# Substitutions in an antibody Fv designed against Antitoxin

Target sequence, Antitoxin (possibly a single domain): MDYKERITASASVMLGKPVIRGTRVTVALLLEKLSEGVTIQELLEAYPHLAKEDILAALSYSADVISREELIES

Starting Fv: VH: QVQLVQSGAEVKKPGASVKVSCKASGYTSTENVSHWVRQAPGQGLEWMGRISMNNGNTKYAPRLQDRVTMTRDTSTSTVYMELSSLRSEDTAVYYCAREEMYGDVPPSGLQYWGQGTTVTVSS VL: DVVMTQSPLSLPVTLGQPASISCKSSQSLLNRFGNTNLNWFQQRPGQSPRRLIYKASNRASGVPDRFSGSGSGTDFTLKISRVEAEDVGVYYCMQNLKAPYTFGQGTRLEIK

In silico complex, binder last:
């Protein structure tokens, strides 16, 4: 899944956090709400300027980031 | 300060279409949602749908989704509402209204309203 | 669809006296973000609607402080502490929890 057209980060927007391109909605916010059981439909109603594809891109971006991380157990 | 200016009054026959424009000035961000609300003579307000300036995505009231189309032109900060297969009950004042988006805070409603466009459908 | 019911539909008020308008929704307007998605609009004769209150209790910019909104869940109230002549018009509540957005029937405020 190619999220690159939909996810961006710039130091001048939300302190460089990944956001949906053209908005100030962070990927982290979307993930947090999904983890609380908020549905994609409820997210689109709360953020009517997003598309379903933007939310899927946030998930795809996050999966890619996690796939490159190592979990360190202590 | 956002100012919404709509196109002029229209007189149409049943079965025709009408296209109303709404141009925003002052603030040029594309992080906004435009809504259309109509009011038949002596009646209340009816939400028709919305369009997102940043991506052109639409959501229409189910009662109208077969006949309404909304489009936008980001270069002119203009949104359009087209209603087809007009009937006499479509006679109304058509308002555009605008919802500005601020960060990751959910929106607060219809902040700005156009002056309204009267559409009269008569045979 | 979320049904919005206003009462009264006609409200004659003496200048300088308080006014109160009720709006009830067919379901809770609280979303998963903690916001109550209830708005109040004023429409003066011959004019476009103007937002008075958003998120149930927040006064929009430029709205006099004699206007206040309250309520939660499904029961909401718009209050005008002292009615002035310029307050004549129709008042609408609206929910923006989910599309299609829906309005109350309107309350016509008149000076008697």
């Amino acid at each position: 899944m190619d999220y690159k057209e939909r996810i961006t980060a710039s130091a001048s927007v939300m302190l460089g956090k990944p956001v949906i391109r053209g908005t100030r909605v962070t990927v982290a916010l979307l993930l947090e709400k999904l983890s609380e059981g908020v549905t994609i439909q409820e997210l689109l109603e709360a953020y009517p300027h997003l598309a379903k594809e933007d939310i899927l891109a946030a998930l795809s971006y996050s999966a890619d980031v996690i796939s490159r991380e190592e979990l360190i157990e202590s | 300060q956002v100012q919404l200016v709509q196109s002029g009054a229209e007189v149409k026959k049943p079965g025709a279409s009408v296209k109303v424009s709404c141009k925003a000035s002052g603030y040029t961000s594309t992080e906004n949602v435009s809504h259309w609300v109509r009011q038949a003579p002596g009646q209340g307000l009816e939400w028709m749908g919305r369009i997102s300036m940043n991506n052109g995505n639409t959501k229409y009231a189910p009662r109208l989704q077969d006949r309404v189309t909304m489009t936008r032109d980001t270069s002119t900060s203009t949104v359009y509402m087209e209603l087809s297969s007009l009937r006499s009950e479509d006679t109304a004042v058509y308002y555009c209204a605008r919802e500005e988006m601020y960060g990751d805070v959910p929106p607060s409603g219809l902040q700005y309203w156009g002056q309204g466009t009267t559409v009269t459908v008569s045979s | 669809d979320v049904v919005m019911t206003q009462s009264p539909l006609s409200l004659p008020v003496t200048l300088g006296q308080p006014a109160s308008i009720s709006c009830k929704s067919s379901q809770s307007l609280l979303n998963r973000f903690g916001n109550t998605n209830l708005n109040w609009f004023q429409q003066r004769p011959g004019q476009s609607p103007r937002r008075l209150i958003y998120k149930a209790s927040n006064r929009a910019s430029g709205v006099p402080d004699r206007f206040s909104g309250s309520g939660s869940g499904t029961d909401f109230t718009l209050k005008i502490s002292r009615v002035e002549a310029e307050d004549v018009g129709v008042y609408y509540c609206m929910q923006n929890l989910k599309a299609p957005y829906t309005f109350g029937q309107g309350t016509r405020l008149e000076i008697k």

The site centres on a target loop, Y47, P48 and H49, and the helical residues E42, E45 and A46 that precede it. In the starting design, the heavy chain covers this loop and extends to target T23, R24 and L29. The light chain lies against target K33, E36, V38, E42, E45, A46 and Y47.

Residues are numbered sequentially along each chain, not by an antibody scheme. All structures and binding outcomes here are computed predictions, and none comes from an assay. Each variant is built on, and compared with, the best design so far, called the parent.

## Heavy-chain D104→E

With heavy-chain D104→E in CDR-H3, predicted affinity rises. The aspartate rests against target L29 and hydrogen-bonds through its backbone to target Y47. Glutamate preserves these contacts and also meets target T26, forming hydrogen bonds to its side chain and backbone. Since the charge is the same, the extra methylene probably helps by bringing the carboxylate within reach of these partners. This variant becomes the parent.

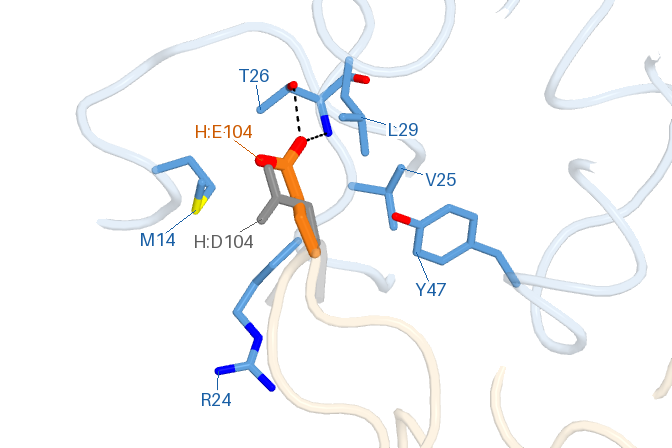
Heavy-chain D104→E, with the old side chain in gray, the new one in orange, and target residues including T26, L29 and Y47 in blue. Dashes in these pictures mark polar contacts in a single prediction; the description keeps to bonds found in a majority of the models.

## Heavy-chain M101→G

The CDR-H3 substitution heavy-chain M101→G is predicted to impair binding. Methionine lies against target P48 and H49, and its backbone hydrogen-bonds to target R24, whereas glycine only grazes R24. The salt bridge from heavy-chain R50 to target E45 also disappears, and the CDR-H2 hydrogen bonds rearrange. Removing the side chain likely leaves the target loop less well covered and may loosen CDR-H3. The parent keeps its methionine.

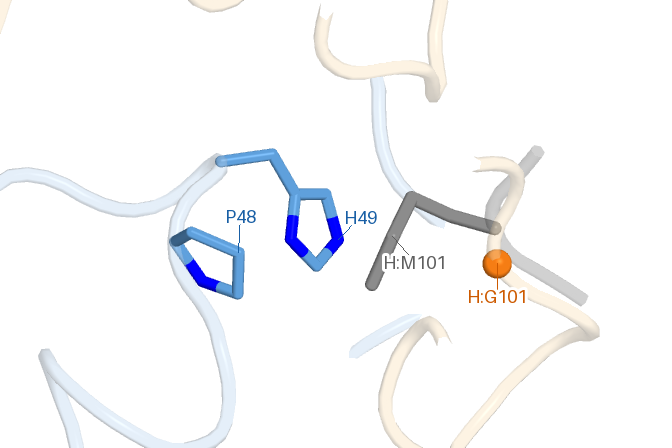
Heavy-chain M101→G beside target P48 and H49.

## Heavy-chain R50→Q/Y102→F

Computed binding goes up with heavy-chain R50→Q/Y102→F. In CDR-H2, the parent's arginine forms a salt bridge with target E45 and sits against target P48, while glutamine retains only a marginal contact with P48. In CDR-H3, position 102 skims target R24 with either ring. A hydrogen bond from the light-chain A99 backbone to target E45 is also lost. These contacts do not explain the gain, and neither substitution can be credited alone. Both are carried forward.

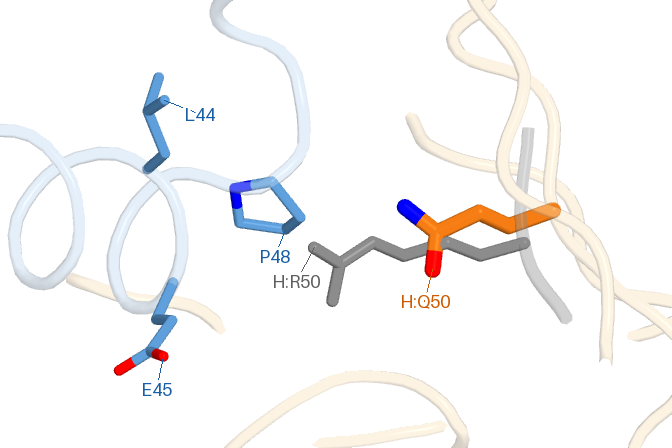
Heavy-chain R50→Q near target L44, E45 and P48.

## Heavy-chain N54→Y/G103→W

For heavy-chain N54→Y/G103→W, the predicted effect is strongly negative. In the parent, heavy-chain N54 hydrogen-bonds to the backbone of target H49, and heavy-chain G103 lies at the fringe of target R24 and V25. The variant cannot be placed reliably on the target, so its contacts are unknown. One or both of these particular rings may fit poorly, but their effects cannot be separated. The pair is discarded.

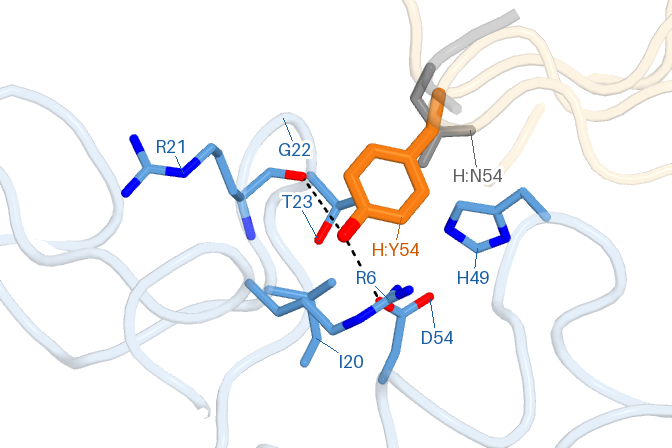
Heavy-chain N54→Y, with target residues including R21, G22, T23 and H49.

## Heavy-chain P107→N

The modelled interaction gets stronger with heavy-chain P107→N in CDR-H3. Proline simply leans on target P48. Asparagine keeps that contact, adds one with target A46 and hydrogen-bonds to the backbone of target E45, while its own backbone bonds to that of A46. Proline has neither a backbone NH nor a polar side chain, so the new hydrogen bonding plausibly accounts for the gain. Among other shifts, heavy-chain M101 gains contact with target Y47 and gives up its backbone bond to target R24. This variant is the new parent.

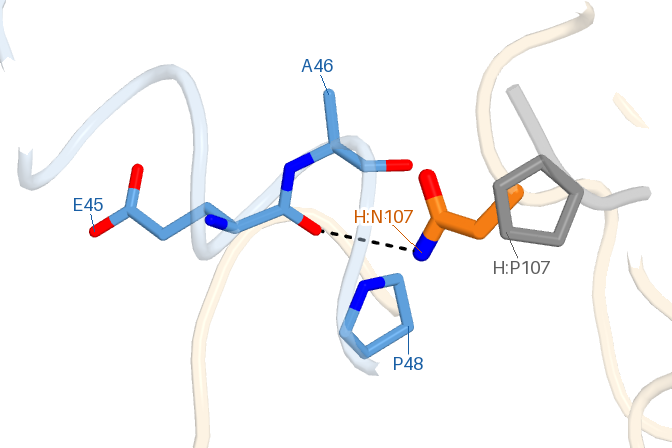
Heavy-chain P107→N alongside target E45, A46 and P48.

## Light-chain F33→L

Light-chain F33→L in CDR-L1 leaves predicted affinity about the same. Phenylalanine nestles among target K33, V38, A46 and Y47, and leucine reaches all of these except V38. A smaller hydrophobic side chain appears sufficient for this patch, with no evident need for a ring. The parent is retained.

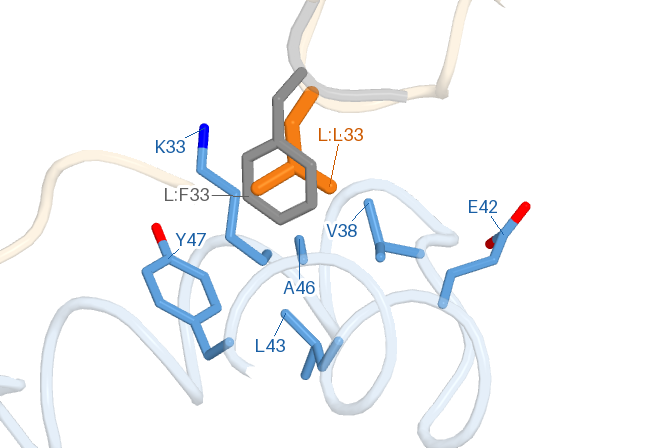
Light-chain F33→L among target residues including K33, V38, A46 and Y47.

## Light-chain R32→K/K98→F

Computed binding is essentially unchanged by light-chain R32→K/K98→F. Lysine at position 32 preserves the arginine's salt bridge with target E42, its contact with V38 and its bond to the G37 backbone, but not the bond to the E36 backbone. At position 98 in CDR-L3, phenylalanine rests on target E45 as lysine does. Target E45 also gains a salt bridge with heavy-chain K59 and a bond to the light-chain A99 backbone. Gains and losses may offset each other, and neither substitution is kept.

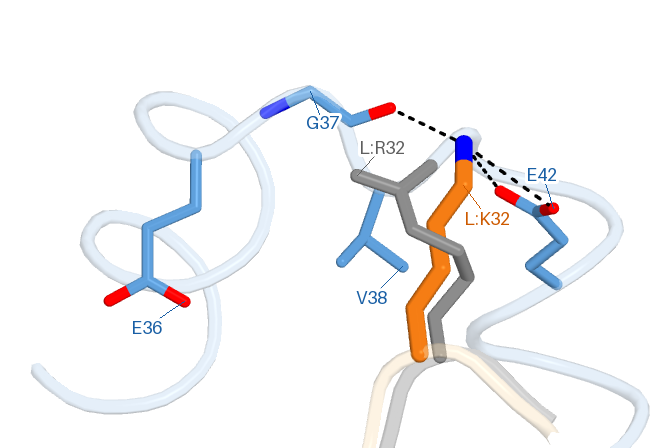
Light-chain R32→K with target E36, G37, V38 and E42.

## Heavy-chain N107→Y/light-chain R32→L

Predicted affinity falls sharply with heavy-chain N107→Y/light-chain R32→L. Tyrosine makes no persistent target contact, so the asparagine's bonds to the backbone of target E45 and A46 are gone. Leucine fits against target K33, E42, L43 and A46, but cannot reproduce the arginine's salt bridge or hydrogen bonds. The loss of polar contacts is a likely cause, although the share of each substitution is unknown. The parent stands.

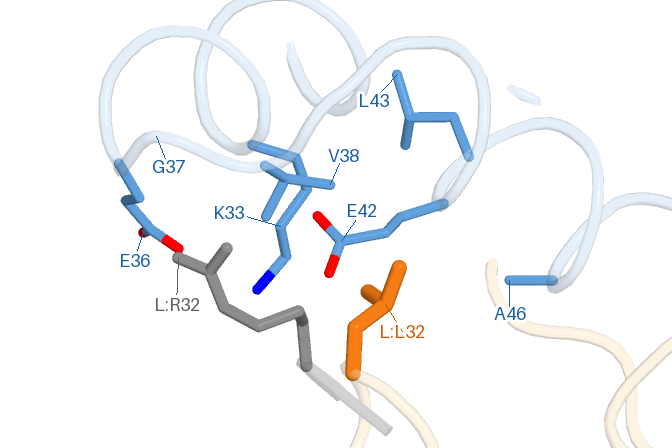
Light-chain R32→L near target residues including K33, E36, E42, L43 and A46.

## Heavy-chain E104→Y

Heavy-chain E104→Y makes the modelled interaction much weaker. The bond from its backbone to target Y47 survives, but tyrosine loses the hydrogen bonds to target T26 and the packing against T26 and L29. Heavy-chain N107 also releases the backbone of target E45. A hydroxyl on a rigid ring is apparently no replacement for a carboxylate on a flexible arm. Glutamate stays.

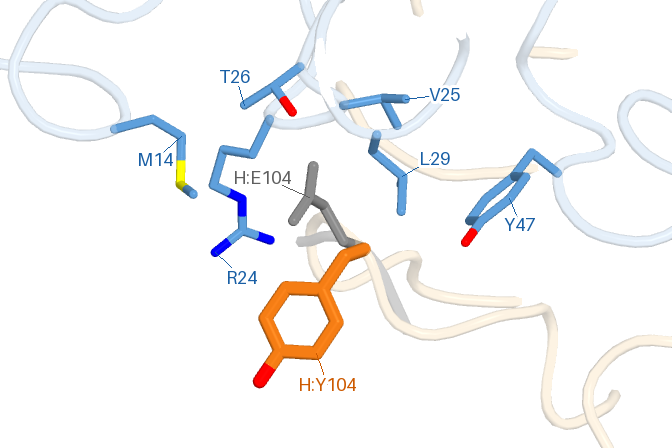
Heavy-chain E104→Y, with target T26, L29 and Y47 among the surrounding residues.

## Heavy-chain S52→Q

With heavy-chain S52→Q in CDR-H2, computed binding goes down steeply. Serine touches target H49 and hydrogen-bonds to its backbone. Glutamine bonds instead to the backbone of target P48 and L50 and lies against P48 and H49, while heavy-chain N55 loses its bond to the H49 backbone. Despite its new contacts, the longer side chain may crowd the loop and displace its neighbour. It is not carried forward.

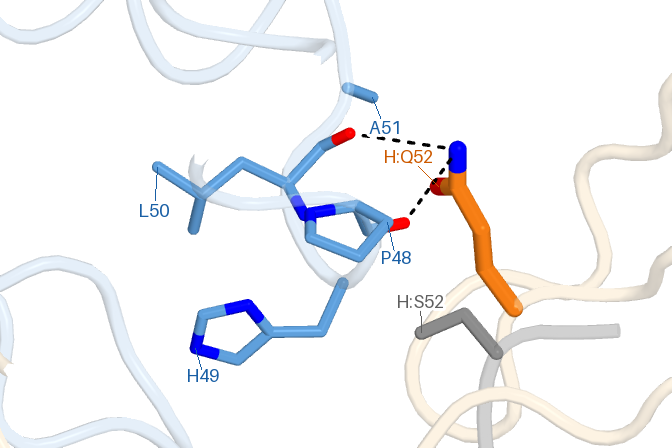
Heavy-chain S52→Q next to target P48, H49, L50 and A51.

## Heavy-chain M101→S

Heavy-chain M101→S is predicted to impair binding severely. In this parent, methionine spans target Y47, P48 and H49. Serine reaches only H49 of that group, although its backbone bonds to target R24, and heavy-chain N107 loses its bond to the target E45 backbone. As with glycine, the side chain seems too short to cover the loop. The parent is unchanged.

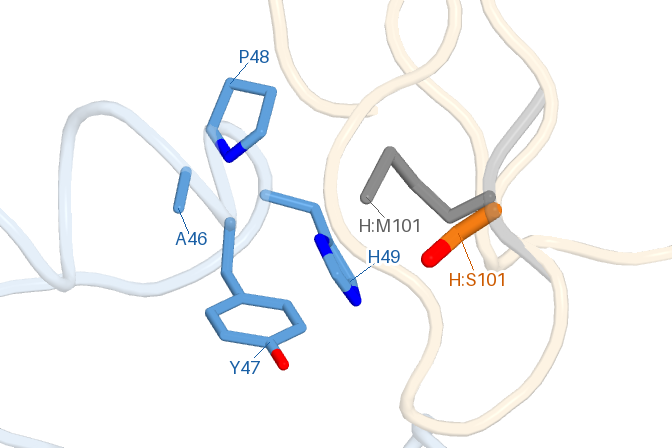
Heavy-chain M101→S with target A46, Y47, P48 and H49.

## Heavy-chain F102→L

The predicted effect of heavy-chain F102→L is roughly neutral. Both side chains only brush target R24, and no other contact changes. The position probably contributes little direct contact, and the parent keeps phenylalanine.

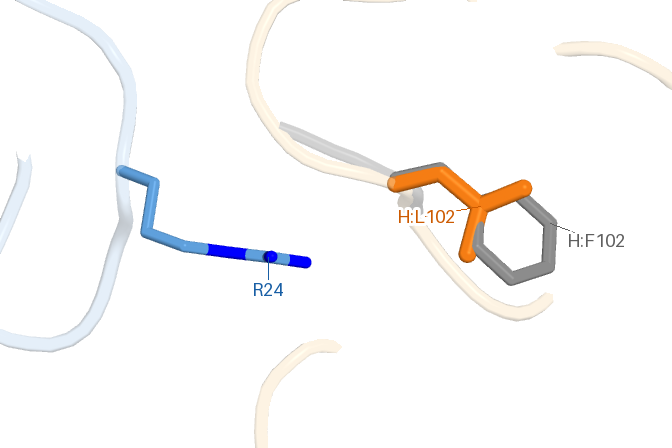
Heavy-chain F102→L beside target R24.

## Heavy-chain E104→F

Heavy-chain E104→F causes a large fall in predicted affinity. Phenylalanine maintains contact with target L29 and the bond from its own backbone to target Y47, but no longer engages target T26. Heavy-chain N107 again loses its bond to the target E45 backbone. Together with the aspartate and tyrosine results, this suggests that hydrogen bonding to T26 sets glutamate apart and that covering L29 is not enough. The variant is set aside.

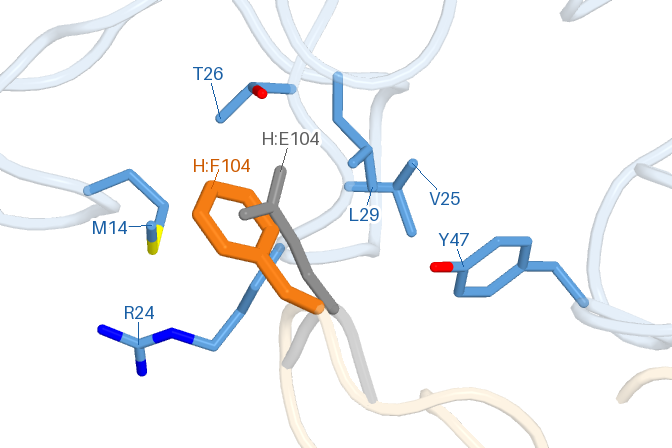
Heavy-chain E104→F amid target residues including T26, L29 and Y47.

## Heavy-chain N54→Q/G103→Y

The modelled interaction holds about steady with heavy-chain N54→Q/G103→Y. Both parent residues are barely within reach of the target. Glutamine hydrogen-bonds to the backbone of target R21 and settles against G22, T23 and H49, while tyrosine meets target M14 and R24. Heavy-chain E31 loses its packing against target R24, as does light-chain K98 against target E45, which may cancel the additions. A ring can therefore be accommodated at heavy-chain position 103, at least in this pairing. The parent is kept.

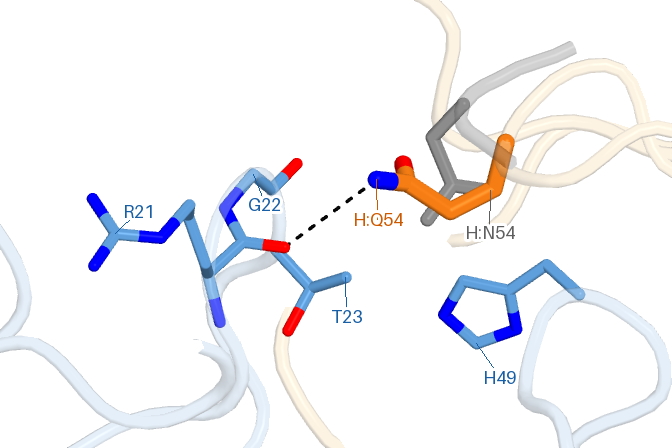
Heavy-chain N54→Q near target R21, G22, T23 and H49.

## Heavy-chain S52→G

Predicted affinity hardly moves with heavy-chain S52→G. Glycine gives up the serine's contacts with target H49 and makes no stable ones of its own. Heavy-chain N54, however, picks up a hydrogen bond to the H49 backbone, which may compensate. Set beside the glutamine result, this suggests that small size matters more here than the hydroxyl. Serine is retained.

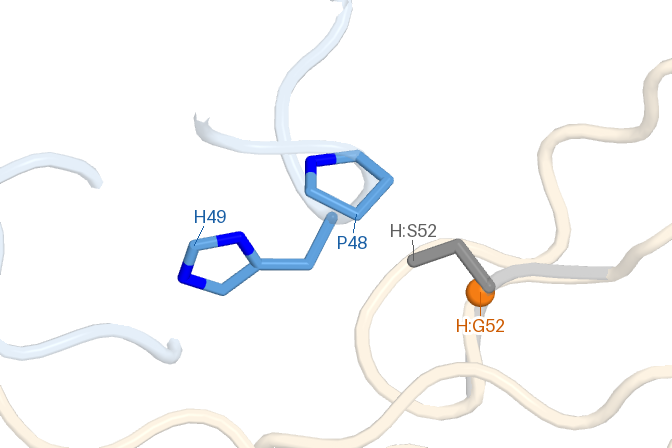
Heavy-chain S52→G with target P48 and H49.

## Heavy-chain R50→Q/Y102→F/D104→E/P107→N

The best design overall carries heavy-chain R50→Q/Y102→F/D104→E/P107→N and the starting light chain. Its predicted binding is far stronger than that of the starting Fv, and its interface is modelled with confidence.

Final Fv: VH: QVQLVQSGAEVKKPGASVKVSCKASGYTSTENVSHWVRQAPGQGLEWMGQISMNNGNTKYAPRLQDRVTMTRDTSTSTVYMELSSLRSEDTAVYYCAREEMFGEVPNSGLQYWGQGTTVTVSS VL: DVVMTQSPLSLPVTLGQPASISCKSSQSLLNRFGNTNLNWFQQRPGQSPRRLIYKASNRASGVPDRFSGSGSGTDFTLKISRVEAEDVGVYYCMQNLKAPYTFGQGTRLEIK

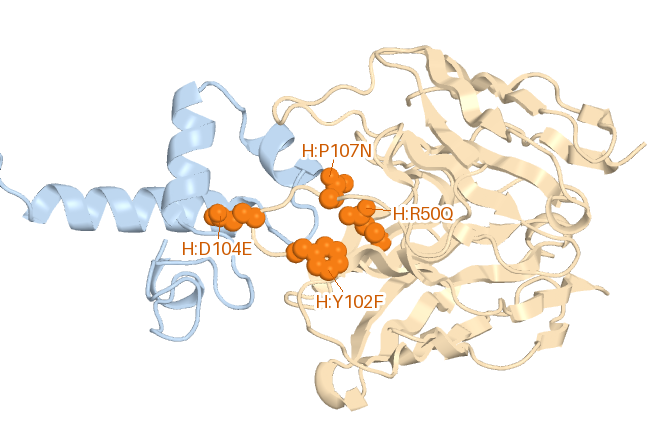
The whole final complex, with the target in pale blue, the binder in pale orange, and side chains that differ from the start as orange spheres.

## What the target wants from a binder

The predictions favor an interface built around CDR-H3. At heavy-chain 104 they favor glutamate, which is long enough to hydrogen-bond to target T26. At heavy-chain 107 they favor asparagine, which engages the backbone of target E45 and A46, and at heavy-chain 101 a long hydrophobic methionine across target Y47, P48 and H49. Heavy-chain 52 is best kept small, as serine or glycine. Heavy-chain Q50 and F102 are favored as a pair, although leucine serves about as well at 102.

On the light chain, the predictions are consistent with arginine or lysine at 32 facing target E42, and phenylalanine or leucine at 33. Heavy-chain E31, V33 and N55 also contact the target, around R24 and H49, but no variant tests them.

The changes to avoid, as computed, are aromatic rings at heavy-chain 104, very short side chains at heavy-chain 101, and a side chain as long as glutamine at heavy-chain 52. Heavy-chain N54→Y/G103→W and heavy-chain N107→Y/light-chain R32→L are disfavored as combinations. Added contact alone does not ensure higher predicted affinity, and the fit of each side chain's length and polarity to its target partners appears to matter more.